# Side-chain replacements in a minibinder for a Chloroflexota oxidoreductase

The target is a nitroreductase family deazaflavin-dependent oxidoreductase from Chloroflexota.

Target sequence: MWYNPIIALILRSPLHGMLSSGIMVVTYIGRKSGRTISVPVSYVRDDEDGNVLWTTSLRKRTWWRNLRGEALVTLRLRGKNRPARAEALEDEDEVADALYYYLTLTPSFAKHFDVALDEEGEPVEEDLVRAAQKRVVVRFNLQ

Starting binder: SEKKEELQEKMDEMVERAYKALNALFKFMQDNGVSEEVQGRIRFMANDFMEEMIEKINELIDEQ

This is the structural model for those sequences.
Amino acid sequence: MWYNPIIALILRSPLHGMLSSGIMVVTYIGRKSGRTISVPVSYVRDDEDGNVLWTTSLRKRTWWRNLRGEALVTLRLRGKNRPARAEALEDEDEVADALYYYLTLTPSFAKHFDVALDEEGEPVEEDLVRAAQKRVVVRFNLQ
Amino acid sequence: SEKKEELQEKMDEMVERAYKALNALFKFMQDNGVSEEVQGRIRFMANDFMEEMIEKINELIDEQ
Repeated sequence: MWYNPIIALILRSPLHGMLSSGIMVVTYIGRKSGRTISVPVSYVRDDEDGNVLWTTSLRKRTWWRNLRGEALVTLRLRGKNRPARAEALEDEDEVADALYYYLTLTPSFAKHFDVALDEEGEPVEEDLVRAAQKRVVVRFNLQ
Repeated sequence: SEKKEELQEKMDEMVERAYKALNALFKFMQDNGVSEEVQGRIRFMANDFMEEMIEKINELIDEQ
């Protein structure tokens, strides 16, 4: 098998991040209203499991609260409707760990979360702890 | 109620339009070499705005 330098360049470049992220629509059933509700969210695709999508939100938002425990949702993703399981991570330690992973996938997003990167490009732990106080992470598994 | 269903259907259509427009905007930025930092900043400004707006509109629909 021969090495393809063009593919390697894409995987190391900003184009890799652009191919692995986007906007999708999450459609869920509101637990208080019983209505079907749709919200567009920014996602990042997991690079180890292509069926996993990561999102974040502010703790003060209400949509993610409908996904506590485990919830079935529909994702409007890259032009297609996909069934998925959703799980909201809200424990501060779990969120900090998930944000660490999220920012290793997309280091360019770190400034939005007020998370600095150190000299090795790693998210700074103290900043992750602060970010986890304000945010939650929602993980989606495509079915 | 029938009024709530009509509003929800219109809201779903508007969300679909926003989804398409946002992805087109980000594709435009990618195609024109906008830095990853600027793209990330704009992406999350848009995401925060949409989440807040959708939440408030759904509260208004629930009041109908």

Every structure here is computed, and every verdict on binding comes from a prediction about the interface rather than a measurement.

1. Problem: What does E36N+D48N do to the starting binder? Solution: It ranks far lower, and the start remains the incumbent, the best design so far. On the binder's second helix, E36 only grazes target L15 and S108, and D48 only grazes target R61 and H112. Each replacement removes a negative charge, and the variant has no reliable docked position. Such faint contacts do not explain so large a drop.

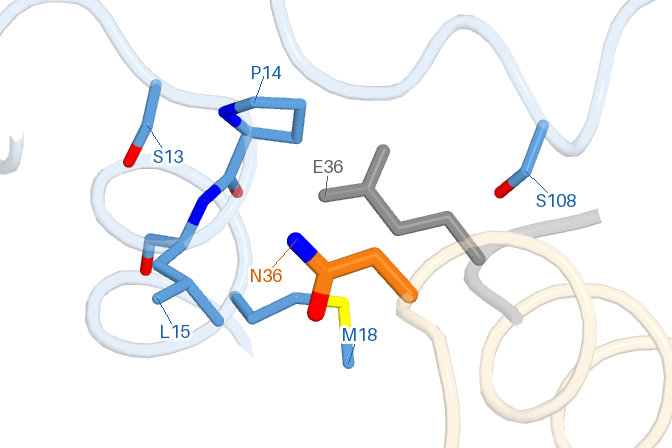
E36N near target P14, L15, M18 and S108, with the old side chain gray, the new one orange and target residues blue. Each close-up shows one of several predicted models, with close polar atoms joined by dashes; the discussion ignores those that don't recur across predictions.

2. Problem: How does Q30K+E36K+N47E+E51T fare? Solution: This variant comes out far behind in the prediction. E47 keeps a hydrogen bond to the backbone of target S42 and adds one to its side chain. However, K30 loses its packing on target M18, and K36 hardly reaches the target. T51 gives up glutamate's hydrogen bonds to target S57 and W63, resting on R61 instead. Those lost bonds are a plausible cost, though the replacements cannot be separated.

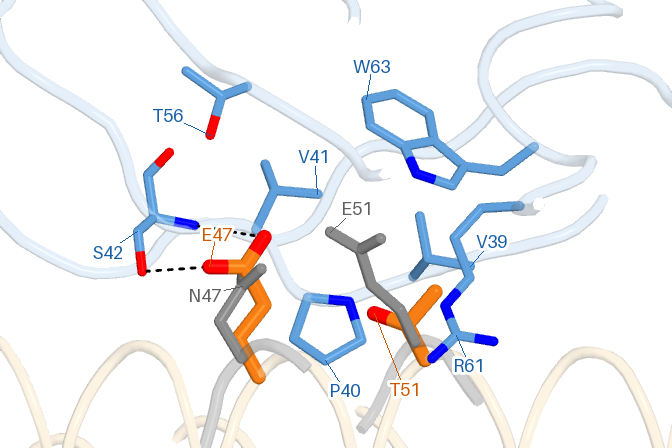
N47E and E51T among target V41, S42, R61 and W63.

3. Problem: What follows from Q30K+E51N? Solution: The pair is predicted to destabilize the complex. K30 again falls away from target M18, where glutamine packs on it. N51, a carbon shorter than glutamate, only brushes the target around V39 and W63 and loses the bonds to S57 and W63. This suggests that position 51 needs reach, although Q30K may share the blame.

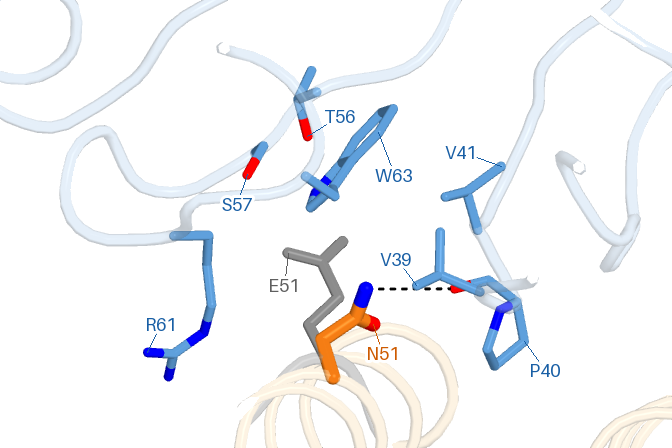
E51N beside target V39, S57, R61 and W63.

4. Problem: Both charges are conserved in R43K+E55D, so how does it compare? Solution: It ranks much lower. Binder R43 hydrogen-bonds to the backbone of target G22 and packs on G22, S42 and F109, whereas K43 bonds to S21 and packs only on F109. D55 adds hydrogen bonds at target T62 and W63, while binder E52 stops packing on target R61. Keeping the charges evidently does not keep the contacts.

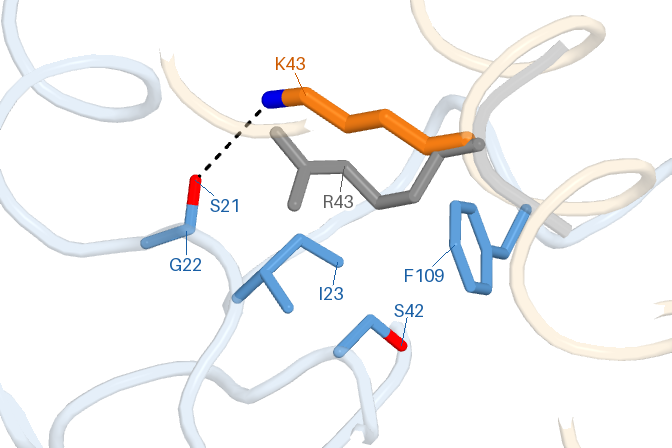
R43K with target S21, G22, S42 and F109.

5. Problem: What is the effect of Q8N+I54V? Solution: The variant is predicted to stabilize the complex and becomes the incumbent. On the first helix, N8 retains glutamine's hydrogen bonds to target R35 and the T36 backbone, and also packs on R35, as binder K4 now does. On the second helix, V54 keeps target V39 but lets go of P40. A snugger fit around R35 may be the benefit, but neither replacement is tested alone.

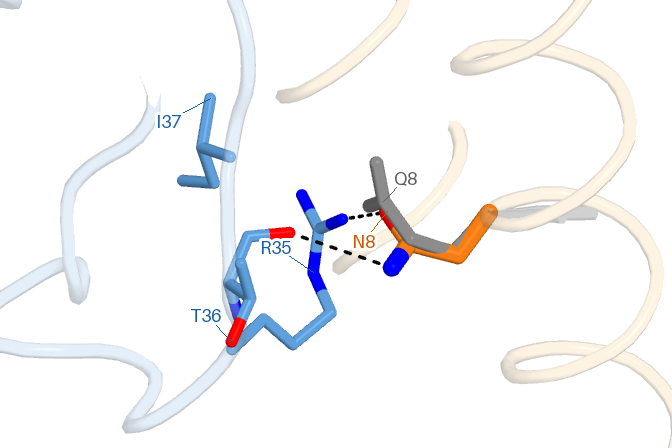
Q8N next to target R35, T36 and I37.

6. Problem: Where does K4R+D12E+Y19H+D48P rank? Solution: It falls far below the incumbent, with no dependable binding arrangement. Binder K4 rests on target R35, while D12 and D48 make only marginal contact. Y19 has more to lose, since it packs on target I23, M24, V25 and R76 and hydrogen-bonds to the backbone of R78 and G79. Histidine may be too short for that job, and proline at 48 could also distort the second helix.

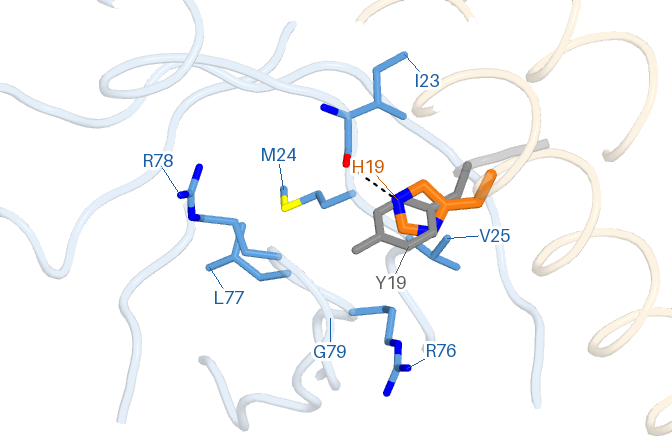
Y19H among target I23, M24, V25, R76, R78 and G79.

7. Problem: What happens with E51R+D62R? Solution: The double charge reversal comes out far behind in the prediction, which finds no convincing placement for it. In the incumbent, E51 bonds to target S57 and W63, and D62 forms a salt bridge with target R35. Arginine at 62 would face a like charge, and arginine at 51 would bring bulk and positive charge near target R61. Either could be responsible.

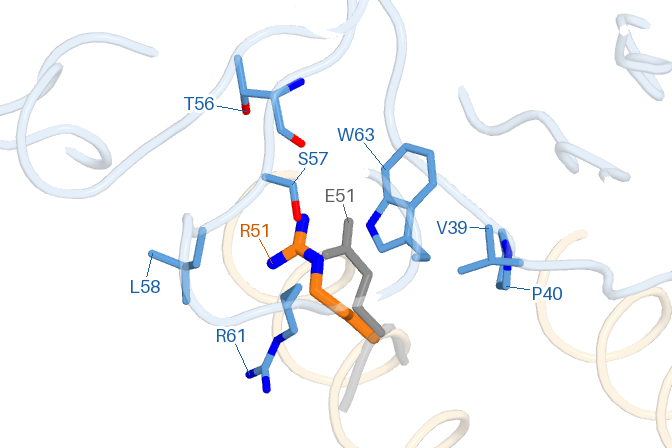
E51R near target S57, R61 and W63, with the variant laid onto the earlier design's pose.

8. Problem: What does E55D do by itself? Solution: It ranks lower. Binder E55 packs on target T62 and bonds to its backbone. D55 keeps both contacts, packs on R61, and adds bonds to the T62 side chain and W63 backbone. Farther along the helix, though, binder R43 loses its hold on target G22. The shorter acid may shift the helix, so richer local contacts need not mean a better predicted complex.

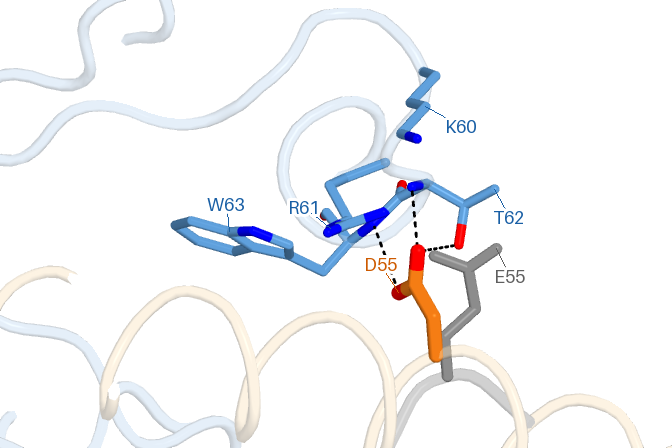
E55D against target R61, T62 and W63.

9. Problem: How does the single replacement E51Q perform? Solution: It is predicted to stabilize the complex and is carried forward. Q51 keeps the hydrogen bonds to target S57 and W63, adds one to the T56 backbone, and extends its packing from W63 to V41, S57 and R61. Binder N47 also gains a bond to the T56 backbone, though R43 leaves target G22. Glutamine has glutamate's length but can donate hydrogen bonds as well as accept them, which probably suits this pocket.

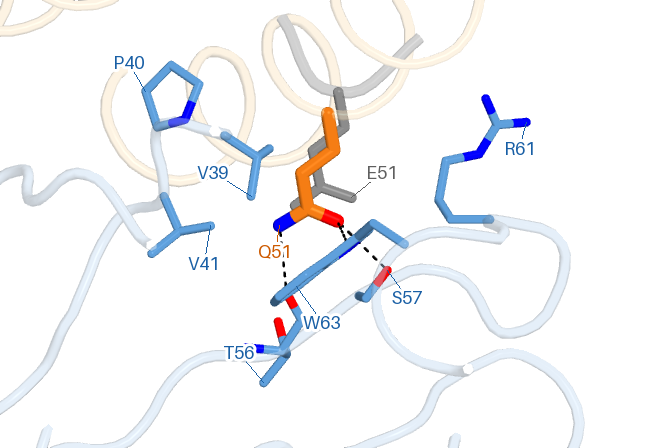
E51Q among target V41, T56, S57, R61 and W63.

10. Problem: What comes of F26L+E37Y+F44L+M50G? Solution: The variant ranks far lower. L26 nearly loses target I23, Y37 forfeits the salt bridge to target K111, and G50 has no side chain to lay on target P40. L44 still packs on target F109, H112 and F113, though no longer on R135. Thinner packing at several sites, together with a helix-weakening glycine, is a likely explanation.

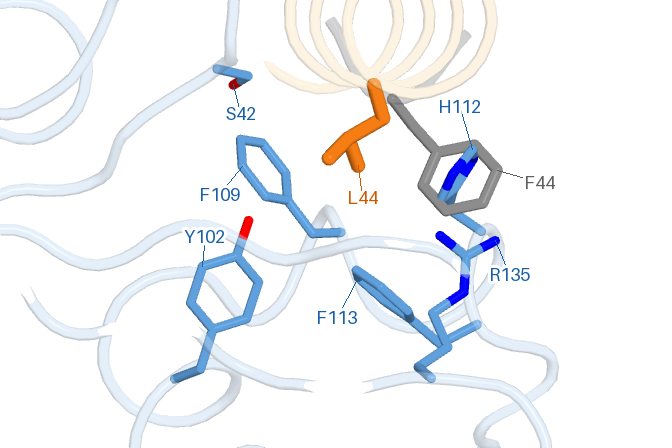
F44L facing target F109, H112, F113 and R135.

11. Problem: How does the complex respond to E37Q+Q51Y? Solution: It is predicted to be greatly destabilized, and the binder has no trustworthy docked position. Glutamine at 37 lacks the charge that pairs with target K111. Tyrosine at 51 puts a rigid ring where a flexible amide bonds to target T56, S57 and W63. Crowding in that pocket is a reasonable guess, but its share of the loss is unknown.

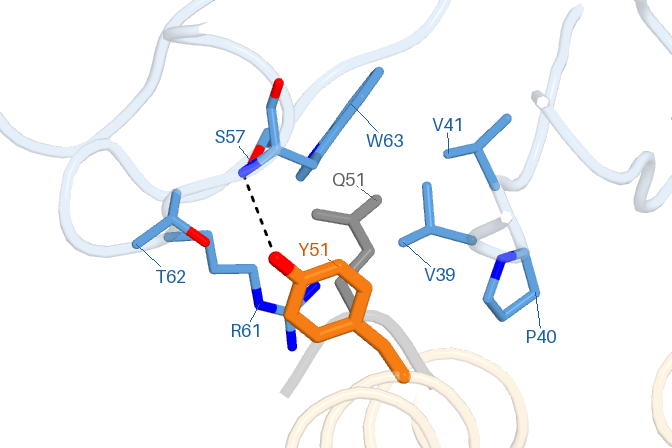
Q51Y with target V41, S57, R61 and W63.

12. Problem: Where does N23I+D48E+E55M+N58G land? Solution: It lands far behind in the prediction, without a credible docking. Isoleucine cannot make the bond from binder N23 to the target I23 backbone, and methionine cannot reproduce E55's salt bridge to target R61 or its bonds to T62. D48E lengthens an acid now paired with target R135, while N58G puts glycine in a helix at a site of little contact. No one cause can be singled out.

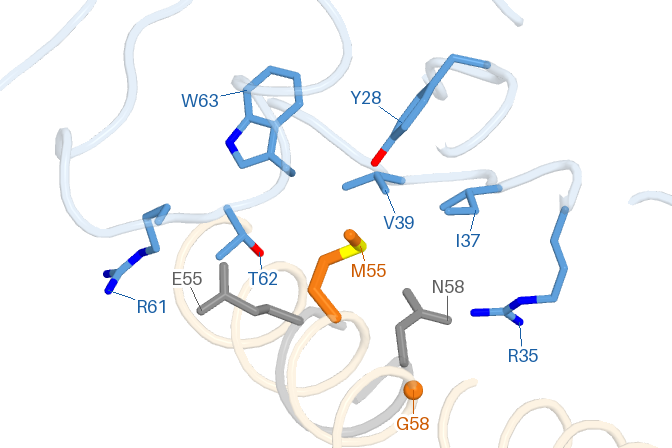
E55M and N58G near target R35, I37, R61 and T62.

13. Problem: What is the net effect of Q30L+F44Y+E55D+N58D? Solution: The variant ranks about level with the incumbent, which stays. L30 packs on target M18, Y44 keeps the F109, H112 and F113 contacts while hydrogen-bonding to target R135, and D58 forms a salt bridge with target R35. D55 loses the bridge to target R61, but binder D48 gains one. These gains may offset the cost seen earlier for E55D alone.

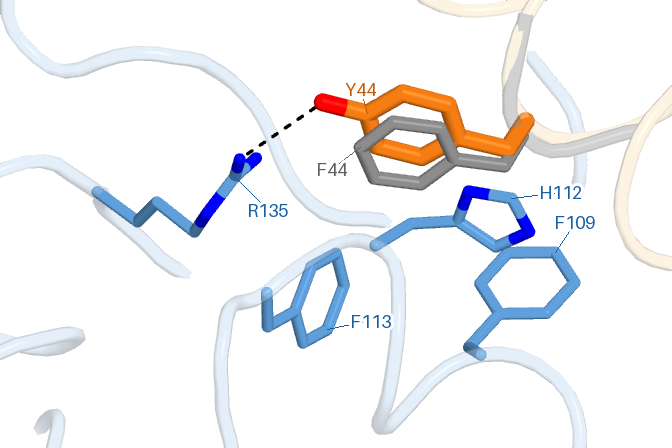
F44Y beside target F109, H112, F113 and R135.

14. Problem: What does N47S do on its own? Solution: It is predicted to destabilize the complex sharply. Binder N47 hydrogen-bonds to the backbone at both target S42 and T56. The shorter serine keeps the S42 bond and packs on V41 and S42, but misses T56. Binder N23 also loses its contacts with target I23, and D12 its bond to target S38. With these neighbors, shortening position 47 appears to disturb both helices.

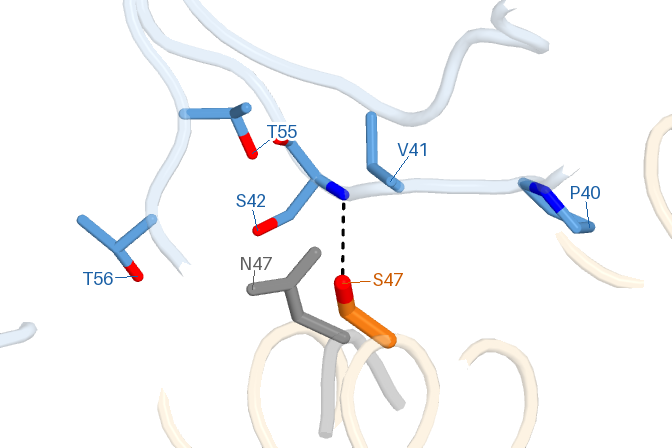
N47S near target V41, S42 and T56.

15. Problem: How does N8L+Y19R+N47L+D62W compare? Solution: It ranks far lower. L8 loses the hydrogen bonds to target R35 and T36, and W62 swaps the R35 salt bridge for packing on S33 and R35. R19 keeps tyrosine's packing partners but drops the bonds to target R78 and G79 and sits close to the like-charged R76. L47 packs broadly without bonding to the target backbone. The added nonpolar contact seemingly cannot repay the lost polar pairings.

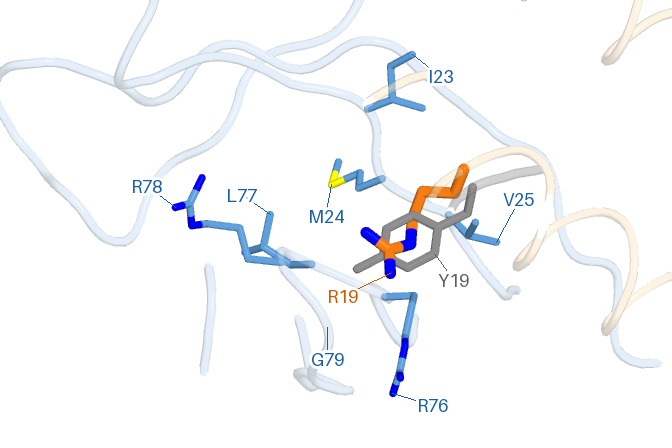
Y19R among target I23, V25, R76, R78 and G79.

16. Problem: What results from R41Q+R43K+F44L+N47S? Solution: The variant comes out ahead in the prediction and becomes the incumbent. Where R41 merely packs on target H112, Q41 also bonds to the backbone of S108 and H112. K43 moves from target F109 to bond with S21 and pack on G22 and I23. L44 retains target F109, H112 and F113, and S47 again holds S42 but not T56. Binder E36 now packs on target P14 and M18, and D48 bonds to H112. R43K, F44L and N47S each appear in earlier losing variants, so these smaller side chains may settle the helix as a group. R41Q, though new, is never isolated.

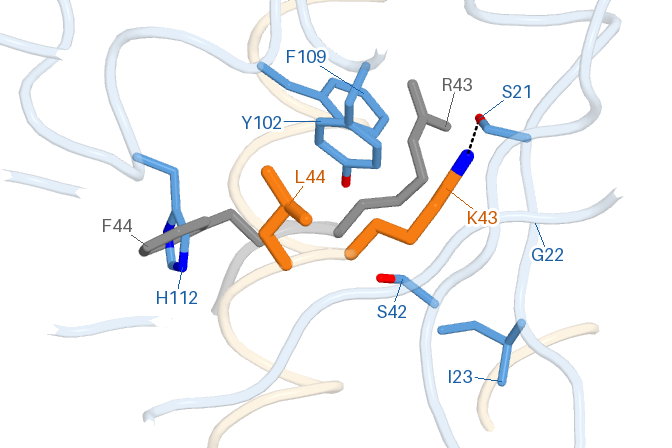
F44L and R43K with target S21, G22, I23, F109 and H112.

17. Problem: What does E16M+I57S change? Solution: The ranking hardly moves, and the pair is not kept. M16 trades a salt bridge with target R76 for packing on the same residue, and position 57 has no lasting target contact before or after. Methionine lying along arginine's carbon chain may make up for the lost charge pair.

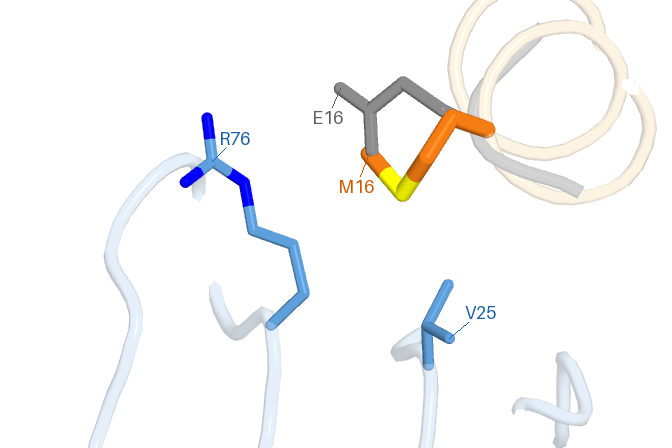
E16M beside target V25 and R76.

18. Problem: How does E52L fare? Solution: It comes out roughly even in the prediction, so glutamate stays. Both side chains pack on target R61, and binder E36 slips off target P14 at no evident cost. In this design, position 52 seems to offer a surface for R61 to rest on, with its charge mattering little.

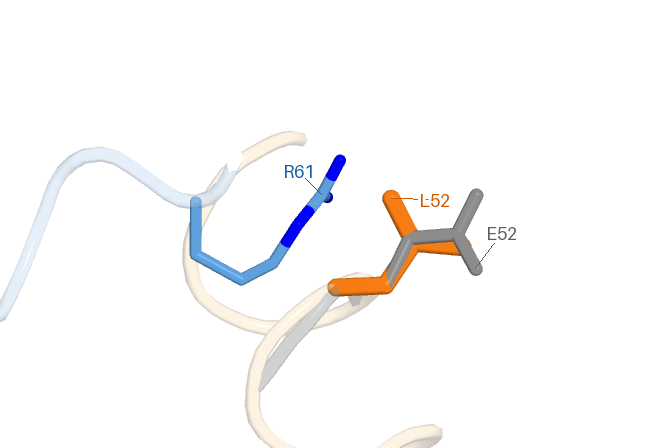
E52L against target R61.

19. Problem: What is the outcome of L44T+E55Q? Solution: It ranks about the same, and the incumbent stands. T44 keeps leucine's packing on target F109, H112 and F113 and adds a hydrogen bond to H112. Q55 loses the salt bridge to target R61 and the bond to the T62 side chain, but still packs on T62 and bonds to its backbone. Either both replacements are tolerated or their effects cancel.

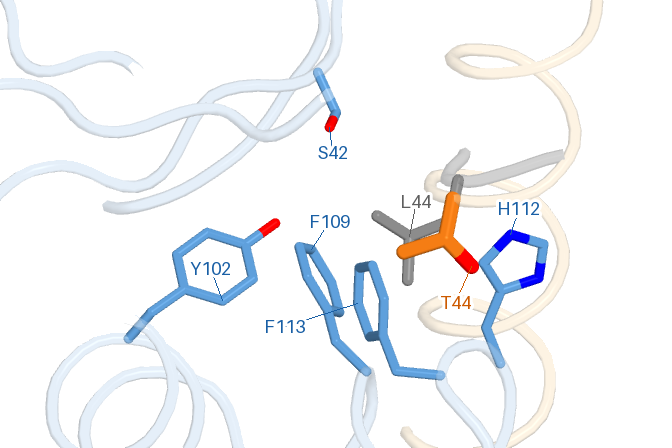
L44T facing target F109, H112 and F113.

The best design overall is variant 16, which carries Q8N+R41Q+R43K+F44L+N47S+E51Q+I54V. It ranks far higher than the start, and its interface is predicted with confidence.

Final binder: SEKKEELNEKMDEMVERAYKALNALFKFMQDNGVSEEVQGQIKLMASDFMQEMVEKINELIDEQ

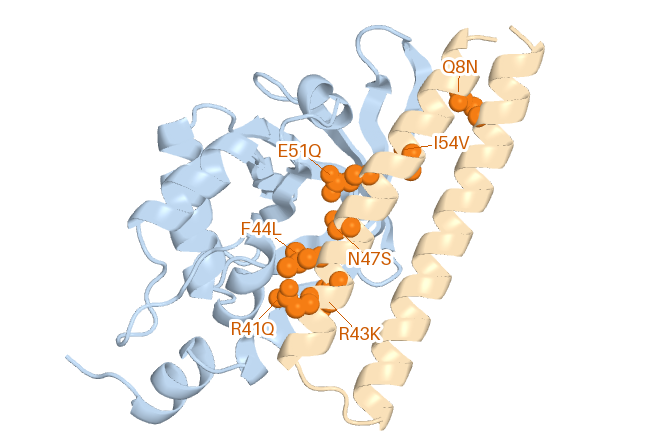
The whole final complex, with the target pale blue, the binder pale orange and side chains that differ from the start as orange spheres.

What this target wants, as far as the predictions show, is clearest at binder position 51. They favor glutamine there, long enough to bond to target T56, S57 and W63. Variants with shorter or bulkier residues at 51 all rank lower, though always with other replacements present.

On the first helix, the predictions favor keeping Y19, whose ring covers target I23, M24 and V25 while it bonds to the R78 and G79 backbone. Nonpolar V15, L22 and F26 extend that packing, and M50 and V54 on the second helix cover target P40 and V39. Target R35 is best met by polar partners, namely an amide at binder position 8 and an acid at 62.

The middle of the second helix is favored as a set of Q41, K43, L44 and S47, since S47 alone is strongly disfavored. Position 44 should pack on target F109, H112 and F113, but need not be aromatic. Binder D48 pairs with target H112 and R135, and at 55 glutamate is preferred to aspartate beside target R61 and T62. Positions 16, 52 and 57 look more forgiving.

The predictions argue against positive charges facing target R35, R61 or R76, glycine or proline within the second helix, and wholesale exchange of hydrogen bonds for nonpolar bulk. Most of those warnings come from combined replacements, so they are firmer for the combinations than for any one residue.